The starting design is an antibody Fv directed at a MoaD/ThiS family protein from Candidatus Thorarchaeota. All structures and effects on binding described here come from a predictive model, not from measurement.

Target sequence: MVTHVSDTAIKTRIRKLIVTEPKTVAQLLLELELSDDHVVLIGGKRVALDYQLEENDSVVVLPRIAGG

Starting design: VH: QVQLVQSGAEVKKPGASVKVSCKASGYTFTEYYIQWVRQAPGQGLEWMGEIYTHSGKAEYTENFKDRVTMTRDTSTSTVYMELSSLRSEDTAVYYCAREYTLDNYIIALDVWGQGTLVTVSS VL: DIQMTQSPSSLSASVGDRVTITCGASENIGFRLNWYQQKPGKAPKLLIYGADSLADGVPSRFSGSGSGTDFTLTISSLQPEDFATYYCQNLIGREITFGQGTKVEIK

Numbering is sequential along each chain, and binder residues are marked heavy or light. The heavy chain covers the target loop from Gly44 to Tyr51. Heavy Glu50 and Glu99 form salt bridges with target Arg46, heavy Glu31 pairs with target Lys45, and heavy Tyr32, Tyr33, Tyr52 and His54 lie along the loop. Heavy Tyr105 reaches a hydrophobic patch of target Ile14, Leu41, Val60 and Leu62. The light chain meets target Ile10, Asp36, Asp37, Pro63 and Arg64.

## Variant 1

Heavy S55L replaces a serine hydrogen-bonded to target Asp50, and light G93E a glycine that grazes target Arg64. Predicted affinity falls sharply relative to the starting design. No reliable pose emerges, so the cause is uncertain: leucine cannot keep the hydrogen bond, and glutamate may crowd the interface.

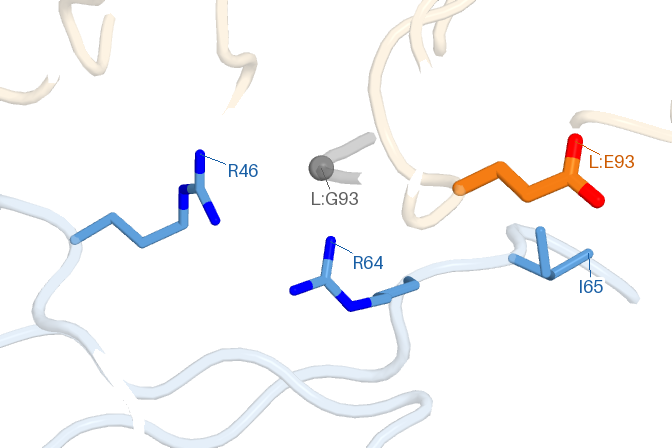
Light G93E overlaid on the earlier pose near target Arg46, Arg64 and Ile65, with the old residue gray, the new orange and the target's blue. Here and below, any dashes link polar atoms that lie close in one sampled model; the text goes by what most predictions agree on, which may be fewer bonds.

## Variant 2

Heavy E99Q alters a salt-bridge partner of target Arg46, while heavy Y105R replaces the ring on the hydrophobic patch. By the model, this variant is far less likely to bind. Its placement is uncertain, but losing a charge pair and bringing a charge onto nonpolar surface could each be costly.

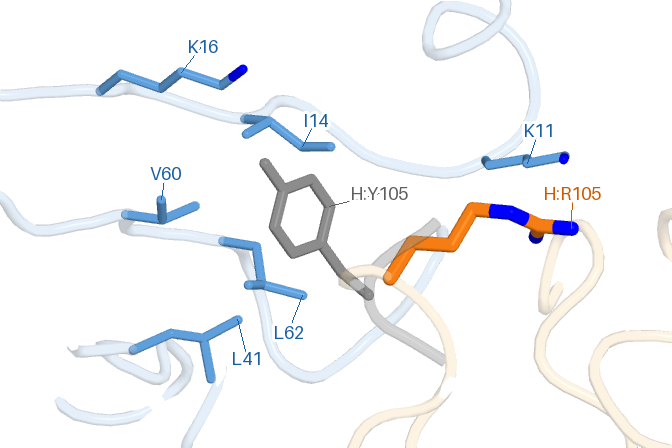
Heavy Y105R overlaid on the earlier pose, with target Ile14, Leu41, Val60 and Leu62.

## Variant 3

Heavy I107L changes a CDR-H3 residue in marginal contact with target Arg46. The mutation is predicted to be beneficial, and this variant becomes the current lead. The leucine rests against target Val39 and the pose shifts: light Arg94 gains packing with target Asp37, while heavy Tyr33 leaves target Val47. Moving the side-chain branch outward by one carbon probably suits this nonpolar strand residue better.

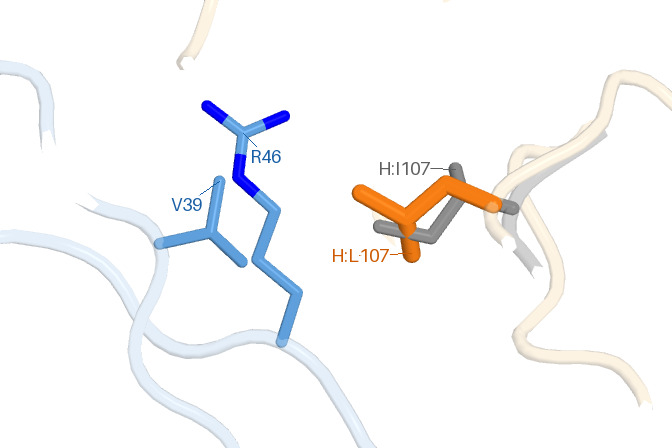
Heavy I107L with target Val39 and Arg46.

## Variant 4

Heavy T101L removes a hydrogen bond to the backbone of target Gly44, and heavy Y105Q replaces a ring now lying against target Thr8 and Ile14. The modelled interaction gets much weaker. With no dependable pose, a poorly fitting leucine and lost aromatic packing are both plausible causes.

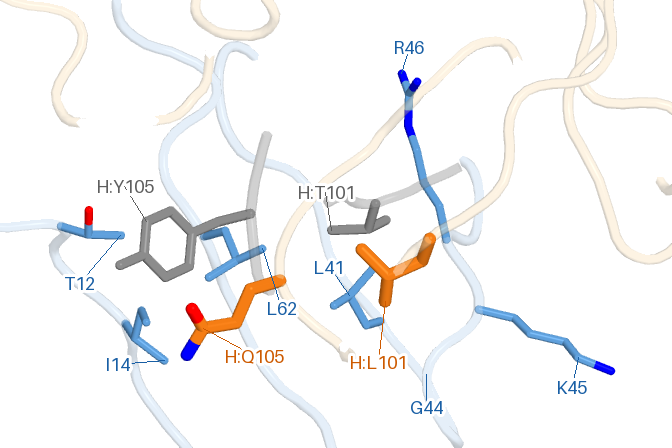
Heavy Y105Q and T101L with target Ile14, Leu41, Gly44 and Leu62.

## Variant 5

Heavy T101I also gives up the hydrogen bond to target Gly44, and light G93S enlarges a glycine that skims target Asp37 and Val39. The pair is predicted to be neutral and is not retained. The isoleucine contacts target Leu41, Lys45 and Arg46, while the serine stays peripheral. These gains may be offset elsewhere, as heavy Leu107, light Arg32 and light Ile92 each lose an interaction.

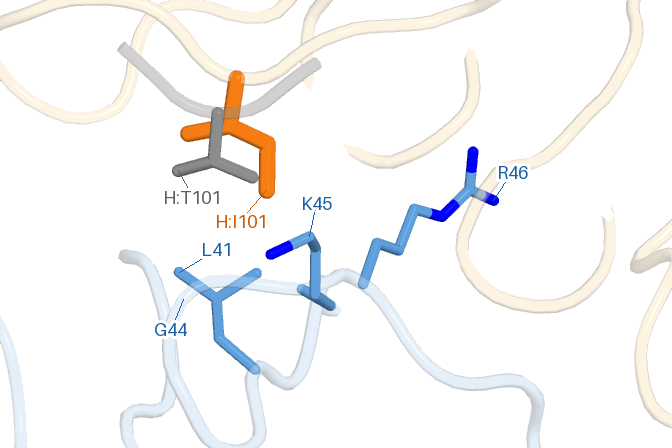
Heavy T101I with target Leu41, Gly44, Lys45 and Arg46.

## Variant 6

Heavy Y105L changes the residue on target Thr8 and Ile14, and heavy L107D the one on target Val39. Together they are predicted to be strongly deleterious. The model finds no clear arrangement; aspartate is probably a poor partner for valine, and leucine may not replace the ring's reach.

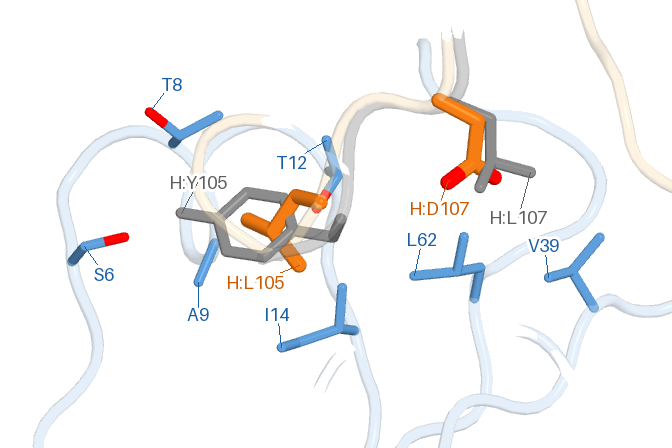
Heavy Y105L and L107D overlaid on the earlier pose, with target Thr8, Ile14 and Val39.

## Variant 7

Heavy T101H replaces the threonine bonded to target Gly44, and light G30Q a glycine just within reach of target Ala66. Predicted affinity drops steeply. The new contacts cannot be assigned, although either larger side chain might be hard to accommodate.

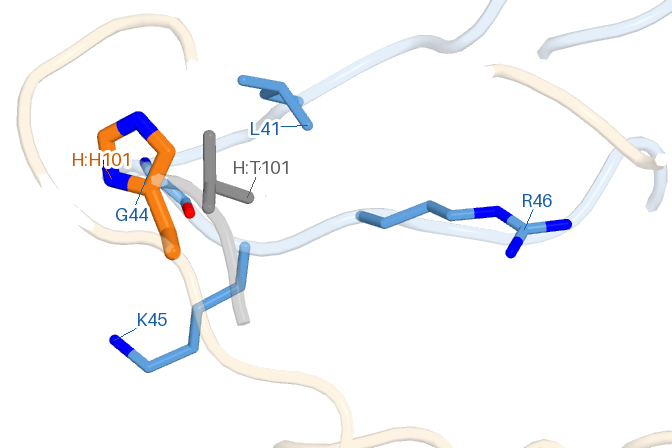
Heavy T101H with target Leu41, Gly44, Lys45 and Arg46.

## Variant 8

Heavy Y33I removes a ring lying on target Arg46 and Ala48. Light R32K changes an arginine that contacts target Pro63 and Ala66 and hydrogen-bonds to the proline's backbone. The variant is much less likely to bind, by the model, and has no settled pose. Isoleucine lacks tyrosine's flat face and lysine lacks arginine's bonding geometry, so either could contribute.

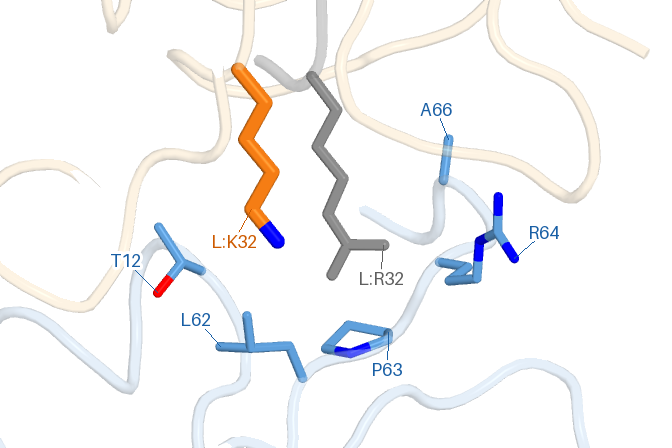
Light R32K with target Leu62, Pro63, Arg64 and Ala66.

## Variant 9

Heavy D103Y alters a residue with no consistent target contact, and light G30F the glycine near target Ala66. The modelled interaction gets weaker. The new tyrosine stays unengaged, the phenylalanine leans on target Ala66, and heavy Tyr33 regains target Val47. These added contacts do not explain the decline.

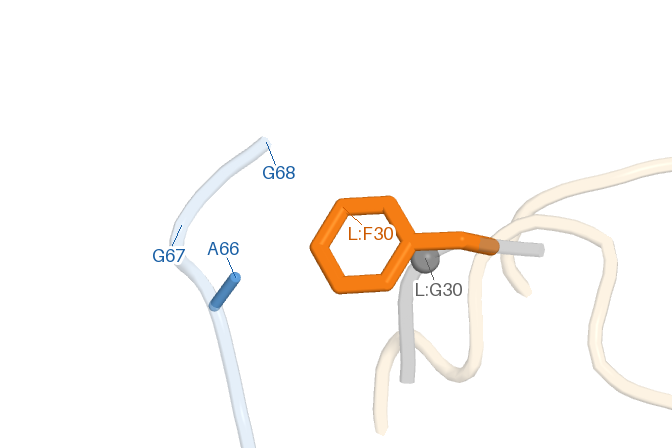
Light G30F with target Ala66, Gly67 and Gly68.

## Variant 10

Light G30R alone replaces the glycine that brushes target Ala66. It is predicted to be very harmful, and no trustworthy pose results. Since variants carrying glutamine or phenylalanine here also lose ground, CDR-L1 may need glycine's small size or backbone freedom.

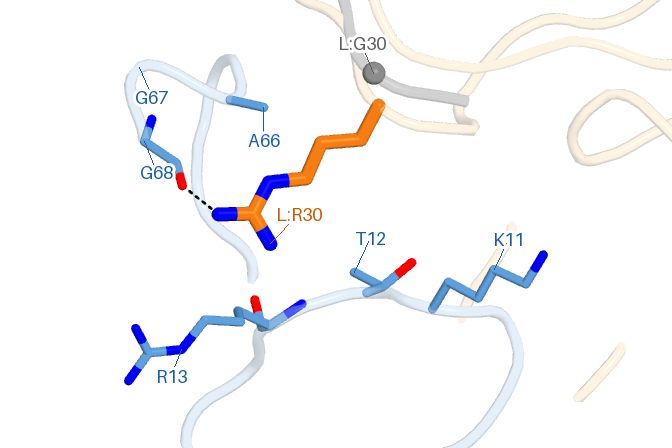
Light G30R with target Lys11, Arg13 and Ala66.

## Variant 11

Heavy E50Q neutralizes a salt-bridge partner of target Arg46, and heavy S55N changes the serine bonded to target Asp50. Predicted affinity falls by a wide margin. The pose is unresolved, but glutamine's similar shape may not make up for the missing charge, and asparagine may misplace the hydrogen bond.

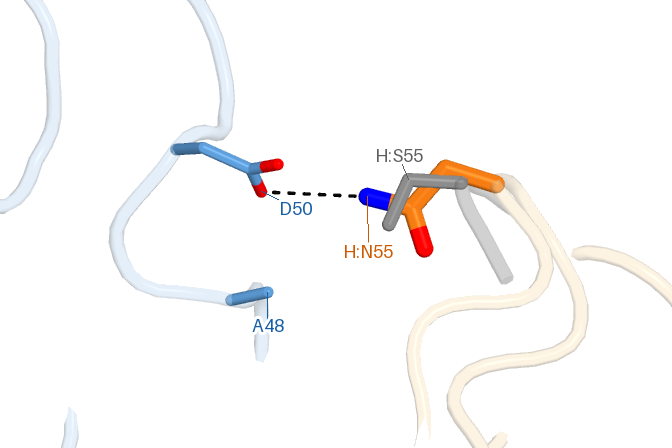
Heavy S55N with target Ala48 and Asp50.

## Variant 12

Heavy E50M removes the same salt bridge to target Arg46, while heavy Y52G deletes the ring covering target Val47, Ala48 and Tyr51. The modelled interaction becomes far weaker. Methionine still lies against target Arg46, but glycine makes no lasting contact. In the shifted pose, heavy Tyr33 leaves target Ala48, heavy Ser55 loses its hydrogen bond, and heavy Lys57 trades packing on target Asp50 for a salt bridge. That bridge apparently cannot compensate for a looser hold on the loop.

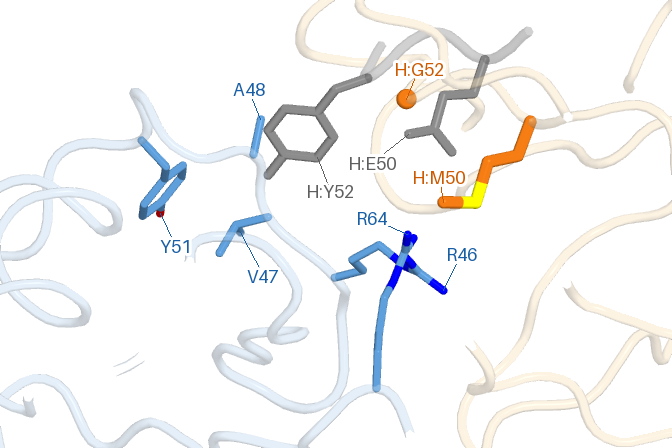
Heavy Y52G and E50M with target Arg46, Val47, Ala48 and Tyr51.

## Variant 13

Light G93A adds a methyl group to the glycine bordering target Asp37 and Val39, and light E95V changes a residue without stable target contact. Predicted affinity rises, and both mutations join the current lead. The alanine meets target Arg64, the valine remains unengaged, and light Arg32 loses its hydrogen bond to target Pro63. The methyl may fill a small gap, or removing an acid may ease the approach to target Asp36 and Asp37; the effects are not separated.

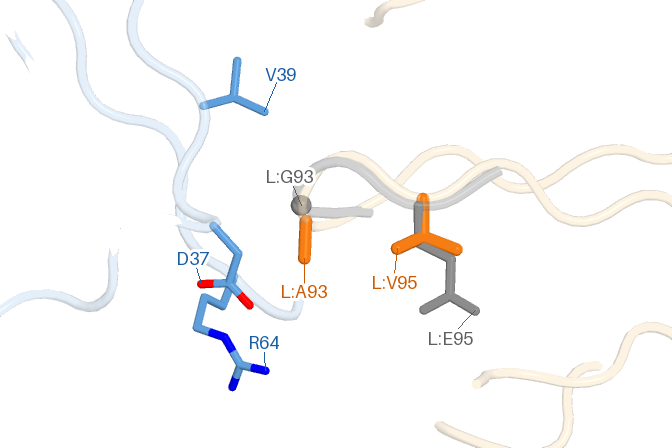
Light G93A and E95V with target Asp37, Val39 and Arg64.

## Variant 14

Light D52W replaces a CDR-L2 aspartate that makes no regular contact with the target. It is predicted to be harmless but brings no clear gain, so the current lead stands. The tryptophan reaches target Val5, and light Ala93 adds contact with target Asp37. Packing near the target's possibly mobile N-terminus may be worth little.

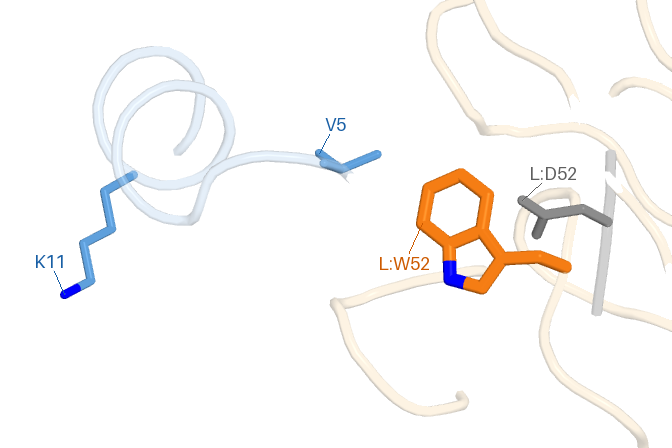
Light D52W with target Val5 and Lys11.

## Variant 15

Heavy N104D changes a residue in slight contact with target Lys11, and heavy L107T shortens the leucine on target Val39. By the model, binding becomes far less likely. No firm pose is available; threonine may be too short and polar for this site, though the added acid could also be responsible.

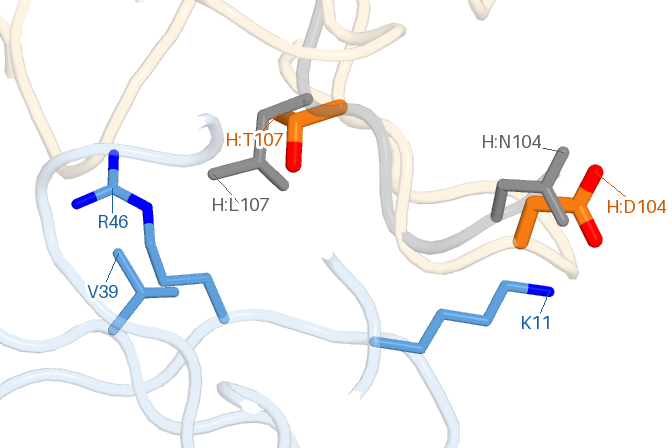
Heavy L107T and N104D with target Lys11, Val39 and Arg46.

## Variant 16

Heavy T101V replaces the threonine bonded to target Gly44. Light R94K changes an arginine that now hydrogen-bonds to the backbone of target Asp36 and touches target Asp37 and the like-charged Arg46. The pair is predicted to be helpful and is carried forward. The valine packs against target Leu41, and light Ala93 gains target Asp37. The lysine keeps the arginine's contacts, including the nearby like charge, and adds target Val39. Better coverage of the target's nonpolar strand residues is a plausible reason, but neither mutation can be credited alone.

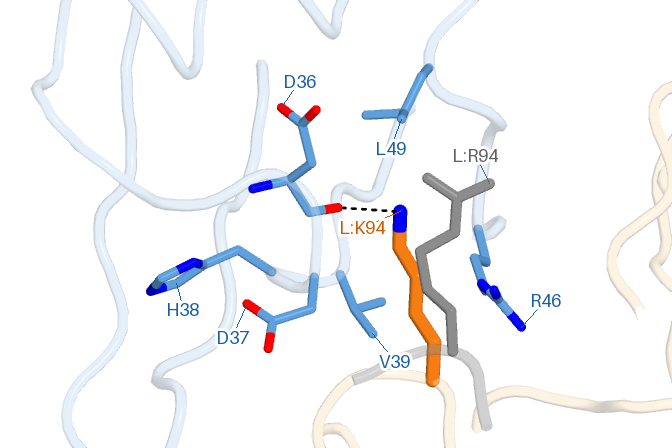
Light R94K with target Asp36, Asp37, Val39 and Arg46.

## Variant 17

Heavy E99Q removes a salt bridge to target Arg46, and heavy L107R replaces the leucine against target Val39. The combination is predicted to be highly deleterious, leaving the current lead unchanged. The model cannot place this variant reliably; losing an acid while adding a base probably makes the site unwelcoming to target Arg46.

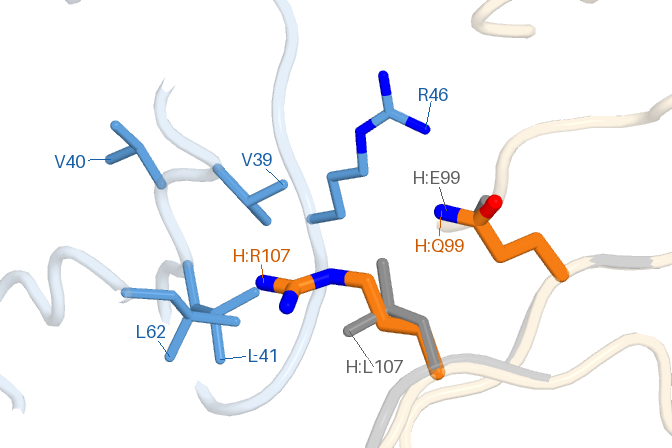
Heavy L107R and E99Q overlaid on the earlier pose, with target Val39, Leu41 and Arg46.

## The resulting design

Variant 16 is the best overall, carrying heavy T101V and I107L with light G93A, R94K and E95V. By the model, it is far more likely to bind than the starting design, and its interface is predicted with confidence.

Final design: VH: QVQLVQSGAEVKKPGASVKVSCKASGYTFTEYYIQWVRQAPGQGLEWMGEIYTHSGKAEYTENFKDRVTMTRDTSTSTVYMELSSLRSEDTAVYYCAREYVLDNYILALDVWGQGTLVTVSS VL: DIQMTQSPSSLSASVGDRVTITCGASENIGFRLNWYQQKPGKAPKLLIYGADSLADGVPSRFSGSGSGTDFTLTISSLQPEDFATYYCQNLIAKVITFGQGTKVEIK

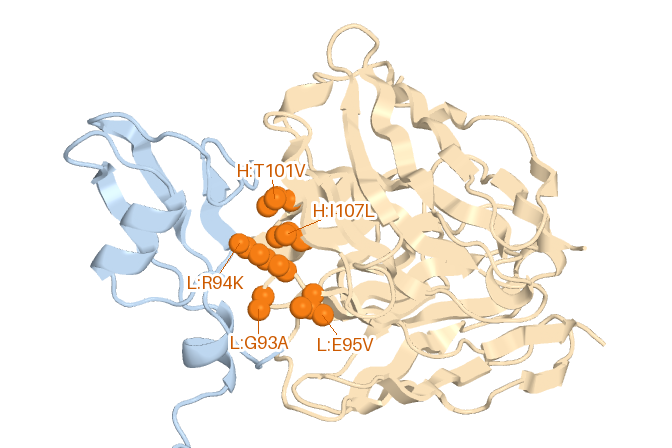
The whole final complex, with the target pale blue, the binder pale orange and side chains that differ from the start as orange spheres.

The predictions favor a binder that holds the target's Gly44 to Tyr51 loop with acids and aromatic rings. Glutamates at heavy 50 and 99 pair with target Arg46, tyrosines at heavy 33 and 52 cover the loop, and serine at heavy 55 bonds to target Asp50. Every variant altering these residues fares much worse, although each carries two mutations, so their individual importance is inferred.

On the target's nonpolar surface, the predictions favor tyrosine at heavy 105 over the hydrophobic patch, leucine at heavy 107 against target Val39, and a compact, beta-branched residue such as valine at heavy 101 beside target Leu41. Only the leucine's benefit is shown in isolation. In the light chain, they favor glycine at 30, alanine at 93 together with valine at 95, and lysine at 94, which reaches target Asp36, Asp37 and Val39.

The same predictions argue against neutralizing the acids around target Arg46, removing the interface tyrosines, placing polar or charged residues at heavy 107, or enlarging light Gly30. Large aromatic residues at the rim add contacts without a predicted gain, whereas the improvements come from modest changes in or beside the existing interface.